# Editing a nanobody against a bacterial CoA-binding domain-containing protein

Our target is a CoA-binding domain-containing protein from bacteria: MAKIDTLVQDFLAQEKIAVVGVSDNRETGCNLAYRKFKESGYAISAVNPRLTSFEGDPCYPDLKSVPEKPDAVFILTNPKISEEIVQQCVDLGIQRVWMHCLMGTKPGLAASMTSVSPEAVRMCRENGIEVIPGTCPNQFLKPDFGHTLMRGMFRTFGFLKVN

Our starting nanobody, numbered sequentially along its chain, is: QVQLVETGGGLVQAGGSLRLSCAASGSTLDYLIVGWFRQAPGKEREFVATIRTYNGRTYYADSVKGRFTISRDNGKNMVYLQMHSLKPEDTAIYYCAAGVGRLTSSEALYYYWGQGTQVTVSS

Computed backbone of the complex, before any changes:
Amino acid sequence: MAKIDTLVQDFLAQEKIAVVGVSDNRETGCNLAYRKFKESGYAISAVNPRLTSFEGDPCYPDLKSVPEKPDAVFILTNPKISEEIVQQCVDLGIQRVWMHCLMGTKPGLAASMTSVSPEAVRMCRENGIEVIPGTCPNQFLKPDFGHTLMRGMFRTFGFLKVN
Amino acid sequence: QVQLVETGGGLVQAGGSLRLSCAASGSTLDYLIVGWFRQAPGKEREFVATIRTYNGRTYYADSVKGRFTISRDNGKNMVYLQMHSLKPEDTAIYYCAAGVGRLTSSEALYYYWGQGTQVTVSS
Repeated sequence: MAKIDTLVQDFLAQEKIAVVGVSDNRETGCNLAYRKFKESGYAISAVNPRLTSFEGDPCYPDLKSVPEKPDAVFILTNPKISEEIVQQCVDLGIQRVWMHCLMGTKPGLAASMTSVSPEAVRMCRENGIEVIPGTCPNQFLKPDFGHTLMRGMFRTFGFLKVN
Repeated sequence: QVQLVETGGGLVQAGGSLRLSCAASGSTLDYLIVGWFRQAPGKEREFVATIRTYNGRTYYADSVKGRFTISRDNGKNMVYLQMHSLKPEDTAIYYCAAGVGRLTSSEALYYYWGQGTQVTVSS
């Protein structure tokens, strides 16, 4: 089993997931991921410093404010904010992080649309946090035909390699 | 794309045992949970047991706890339901189902279904 497959399956085996980067003023990829996790039965917590609610659910300003410590954190923000969120994960002892990238895990192809910060990835690894450095949950949680093709193509061309 | 085939159904006397098998085809990333559901004549389909293929975590309906065991063999893409201490009320068509997401008794997260295998428990 490829390393990315193991990381994704472990992340998706958890129950409590915090989703960082939801927005109430525009439809975003983070909002879509939030809904995908919710429809997949996870106990999800929305995180955004500027919101108190999101789509009828509580929204928390940071990870420490979430009433029950998340088992795992999904991040769809700019890479600099990802570093701040990972520091919160370190401080709270959260051991699973997924940083989104539409274009998979290959660094050269991810530069334009990514939450992945090389520094945030290093912080995870140095602190024992299992990190998924890219890709999208839609390739794994009931993927449509397009996402199934993207996963297969990305795997064939190495866009889902980790390290 | 997952296809499921159940085998192992049949007629058994009350108190007996039976092992159902579910052969799954497809990538291990195409399904994350595999469950068994059953439908008795004239009743709604009900949850029996489920397993997360990655780590083997299980969840059982209260009516079968201690009598049924769900297990998996990932090398063969097989999931099993070992049934012991069978009762006439266990008589049903047993369906294997595969899905994604959280380990759950909810049919809504199982997107792929087999055709079912009949289990009949006589008194």

Everything we say about structures and binding comes from computation, not measurement.

## D30Y

We begin in CDR1 with D30Y, which is predicted to impair binding severely. The original aspartate forms a salt bridge with the target's R151, and with tyrosine the model cannot place the nanobody reliably. Either the lost charge or the bulky ring could be responsible.

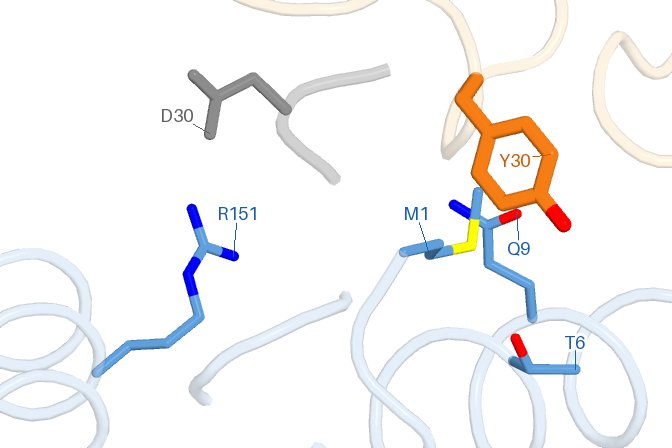
D30Y is laid onto the earlier pose near target M1, T6, Q9 and R151, with the old side chain gray, the new orange and target residues blue. Each close-up shows one of several predicted models, with close polar atoms joined by dashes; the text goes by what most predictions agree on, which may be fewer bonds.

## Y54R

Y54R, in CDR2, ranks far lower than the working design. The tyrosine lies against the target's T6, Q9 and D10, while the arginine candidate finds no dependable pose. Perhaps this helical surface suits a flat ring better than a flexible, charged chain.

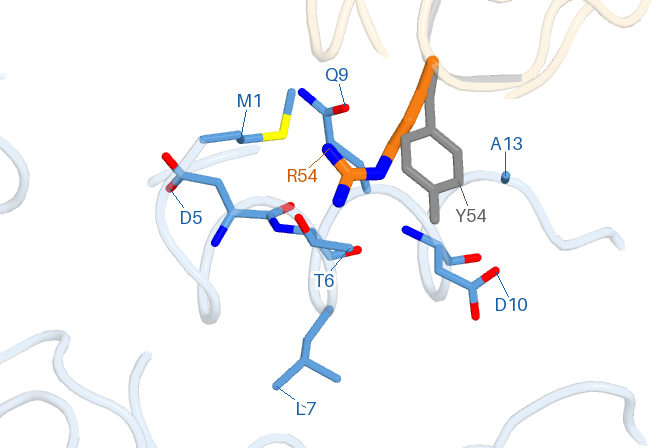
Y54R is laid onto the earlier pose beside target T6, Q9 and D10.

## D30S

With D30S, predicted binding is essentially unchanged. Serine trades the salt bridge with target R151 for a hydrogen bond to target Q9. So the charge looks dispensable, and tyrosine's trouble may have been its size. We keep the starting design.

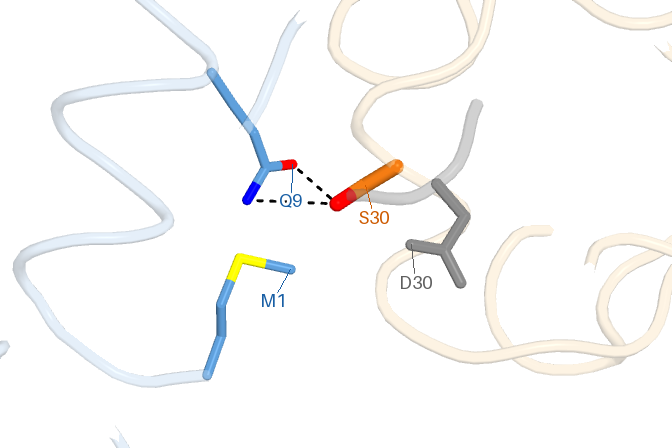
D30S is shown near target M1 and Q9, with the old binder laid onto the new pose.

## G101M

G101M, in CDR3, makes the nanobody less likely to bind, by the model. Glycine only grazes the target's L12, S40, Y42 and L141. Methionine might seem suited to these mostly hydrophobic neighbors, yet its complex is uncertain, and the contacts do not tell us why.

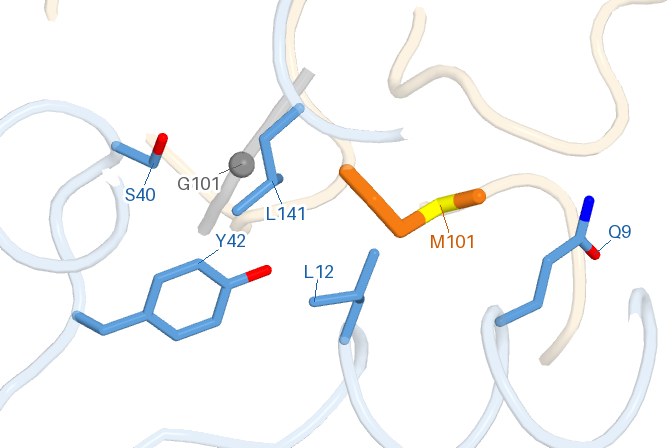
G101M is laid onto the earlier pose among target Q9, L12, S40, Y42 and L141.

## T28N, T53L and Y111D

Together, T28N, T53L and Y111D are predicted to improve binding, and this candidate becomes the working design. In CDR3, a tyrosine resting against target K142 gives way to an aspartate that forms a salt bridge with it. Position 28, in CDR1, shifts from brushing target Q9 to brushing R151. Position 53, in CDR2, makes no steady contact either way.

Elsewhere, the nanobody's Y31 gains contact with target L12, and its V100 gains a backbone hydrogen bond to target K142. The new charge pair is an appealing explanation, but we cannot credit any one edit.

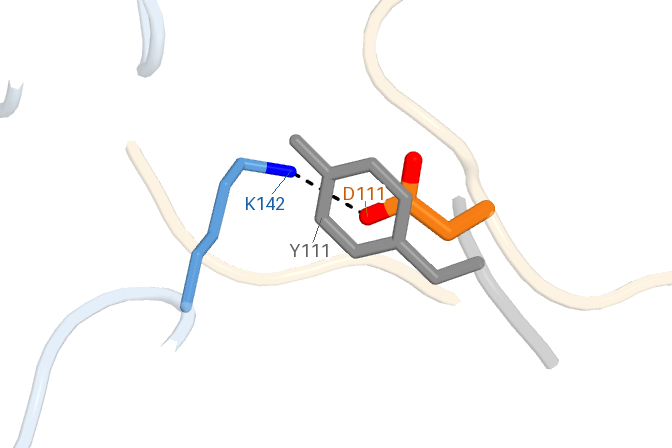
Y111D is shown beside target K142.

## R52L

R52L, in CDR2, is far inferior by the score. Arginine sits against the target's A13, and leucine leaves the binding mode unresolved. It may lack the reach and the hydrogen bond donors that this site calls for.

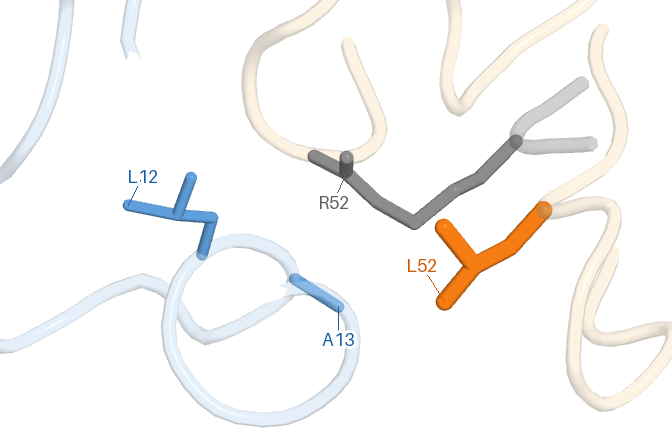
R52L is shown near target L12 and A13.

## D30S on the edited nanobody

We return to D30S, and here predicted binding is improved, so serine is carried forward. In the working design, D30 touches target M1 and has no salt bridge with R151. Serine again hydrogen-bonds to target Q9, now apparently with less to give up. The same edit can fare differently once its surroundings change.

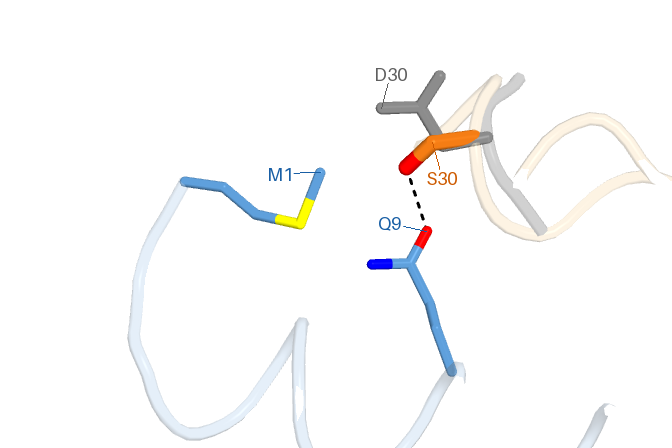
D30S is shown with target M1 and Q9.

## R52N, V100L and D111Y

The combination of R52N, V100L and D111Y ranks much lower, with no trustworthy pose. In the working design, R52 touches target A13 and hydrogen-bonds to the backbone of L12, V100 lies against target L141, and D111 pairs with target K142. We disturb all three sites at once, so we cannot apportion the blame.

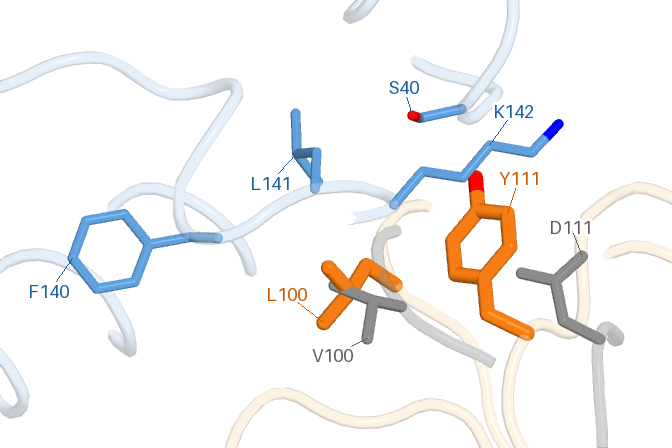
V100L and D111Y are shown near target S40, F140, L141 and K142.

## S30G, R52K and Y54R

With S30G, R52K and Y54R, the nanobody is far less likely to bind, by the model, and its placement is unclear. Glycine lacks serine's hydroxyl for bonding to target Q9. Lysine keeps arginine's charge but loses its guanidinium group near target L12 and A13. The ring against target Q9 and D10 also goes. Y54R was costly alone, so we learn little about the other edits.

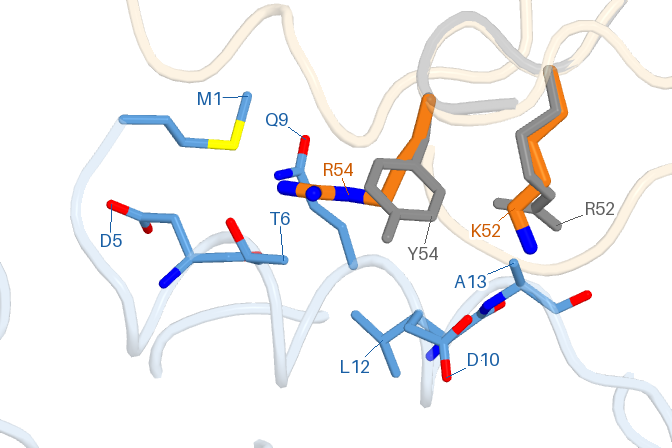
Y54R and R52K are laid onto the earlier pose near target Q9, D10, L12 and A13.

## Y31V

Y31V, in CDR1, sharply reduces predicted binding. Look at how much this tyrosine does: it hydrogen-bonds to the target's D5 and nestles against D5, V8, Q9, L12 and F140. Valine yields no settled complex, plausibly because it can neither span that patch nor supply a hydroxyl.

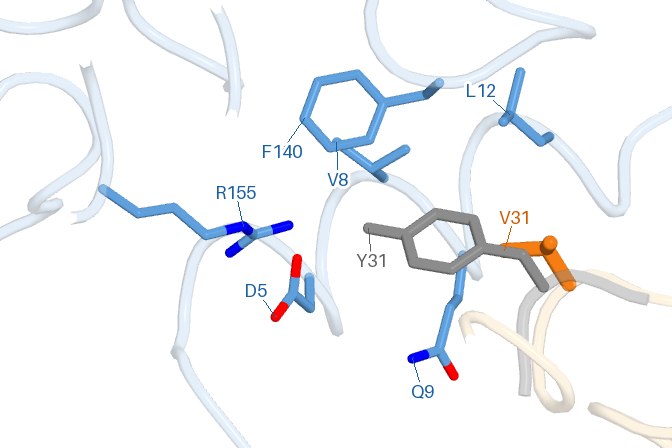
Y31V is shown among target D5, V8, Q9, L12 and F140.

## R52N, Y54F and L109A

Next come R52N, Y54F and L109A, which are predicted to impair binding greatly and give no reliable pose. Asparagine shortens the side chain reaching target L12 and A13, and phenylalanine drops the hydroxyl near target Q9 and D10. Alanine trims a CDR3 leucine that touches target S40 and makes a backbone hydrogen bond to K142. Replacing R52 is a suspect, given R52L, but this candidate does not isolate it.

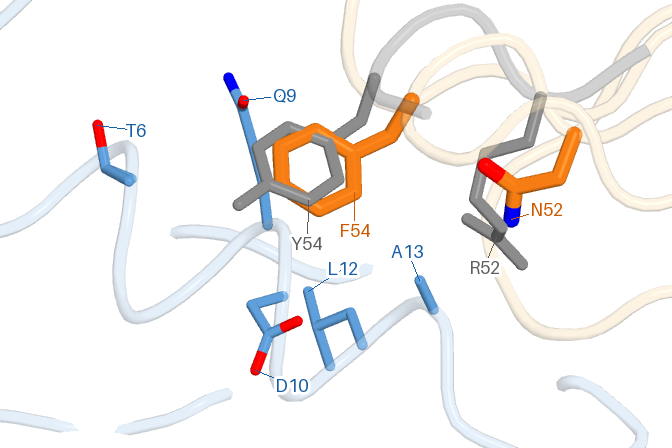
Y54F and R52N are shown near target Q9, D10, L12 and A13.

## G101L

G101L is superior by the score and gives us a new working design. Where glycine only skimmed the surface, leucine settles against the target's Q9 and L12. The nanobody's N28 also gains contact with target P143 and hydrogen bonds to R151 and the F140 backbone.

There are costs: R52 loses its hydrogen bond to target L12, Y54 its contact with target D10, and R102 its backbone bond with target S40. Why leucine when methionine ranked lower? Its compact, branched shape may fit better, but the rest of the nanobody has changed too.

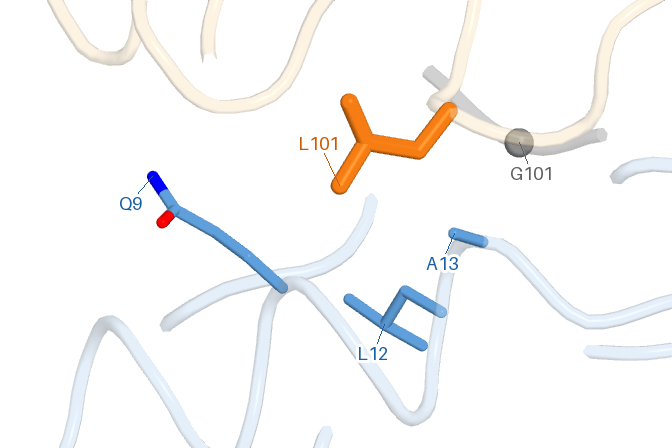
G101L is shown near target Q9, L12 and A13, with the old binder laid onto the new pose.

## R102Y

R102Y, in CDR3, ranks far below the working design. Arginine forms a salt bridge with target E15, hydrogen-bonds to the G41 backbone and leans on Y42. The tyrosine candidate has no convincing pose, suggesting that a neutral ring cannot replace this positive charge.

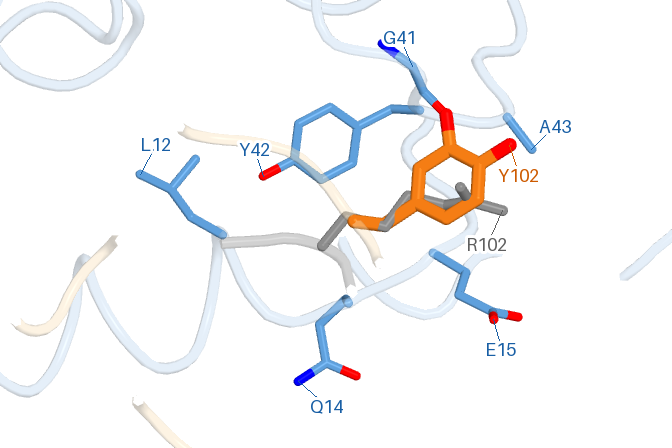
R102Y is shown near target E15, G41 and Y42.

## D111A

Predicted binding is greatly reduced by D111A. Alanine cannot form aspartate's salt bridge with target K142, and the pose becomes uncertain. The starting tyrosine at least touched that lysine, whereas alanine probably offers too little to engage it.

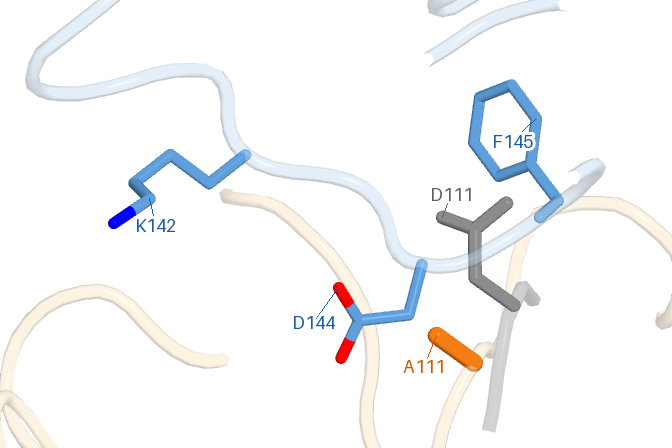
D111A is shown near target K142, D144 and F145.

## S27G, L101R and D111R

S27G, L101R and D111R together are much inferior by the score, with no well-defined complex. S27, in CDR1, makes only glancing contact with target T148. The arginines replace the leucine against target Q9 and L12 and the aspartate paired with target K142. Charge beside a hydrophobic residue and repulsion from lysine are both plausible causes, but we cannot separate the edits.

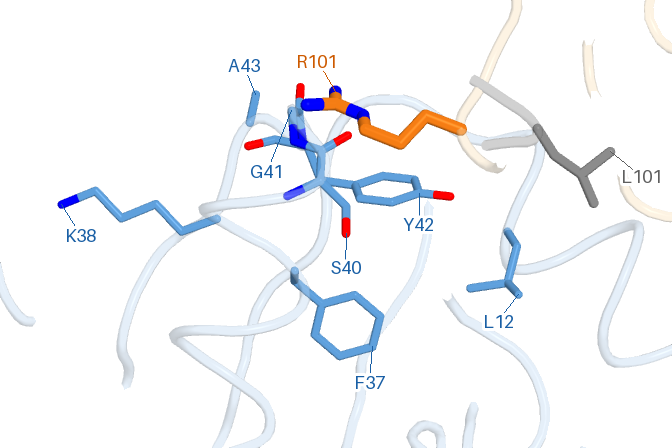
L101R is laid onto the earlier pose near target L12, S40, G41 and Y42.

## What this target wants from a binder

The best design overall carries T28N, D30S, T53L, G101L and Y111D: QVQLVETGGGLVQAGGSLRLSCAASGSNLSYLIVGWFRQAPGKEREFVATIRLYNGRTYYADSVKGRFTISRDNGKNMVYLQMHSLKPEDTAIYYCAAGVLRLTSSEALYDYWGQGTQVTVSS

It ranks far higher than the start, with moderate confidence in its predicted interface.

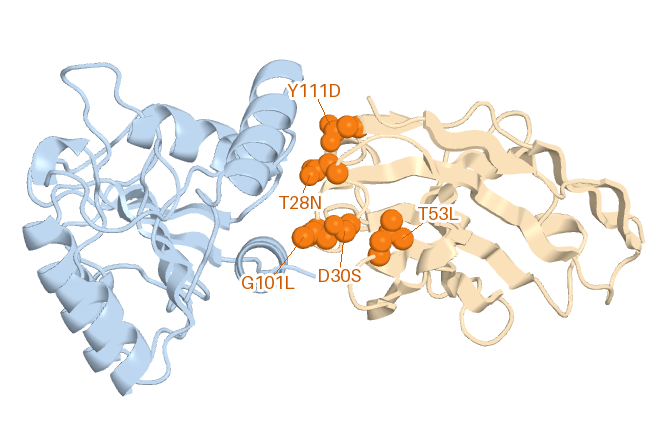
The final complex shows the target in pale blue, the nanobody in pale orange and the changed side chains as orange spheres.

Along the target's first helix, the predictions favor tyrosine at nanobody position 31, covering D5 through L12, and a small hydrogen-bonding serine at 30 for Q9. They favor arginine at 52 against target A13, tyrosine at 54 against Q9, and a branched, hydrophobic leucine at 101 against Q9 and L12.

At the target's loops, they favor complementary charges: nanobody R102 for E15 and D111 for K142. The nanobody's N28 adds hydrogen bonds and its V100 and L109 add packing, though none is tested alone.

The predictions argue against a bulky ring at 30, a small side chain at 31, leucine at 52, arginine at 54, methionine at 101, and removing the charge at either 102 or 111.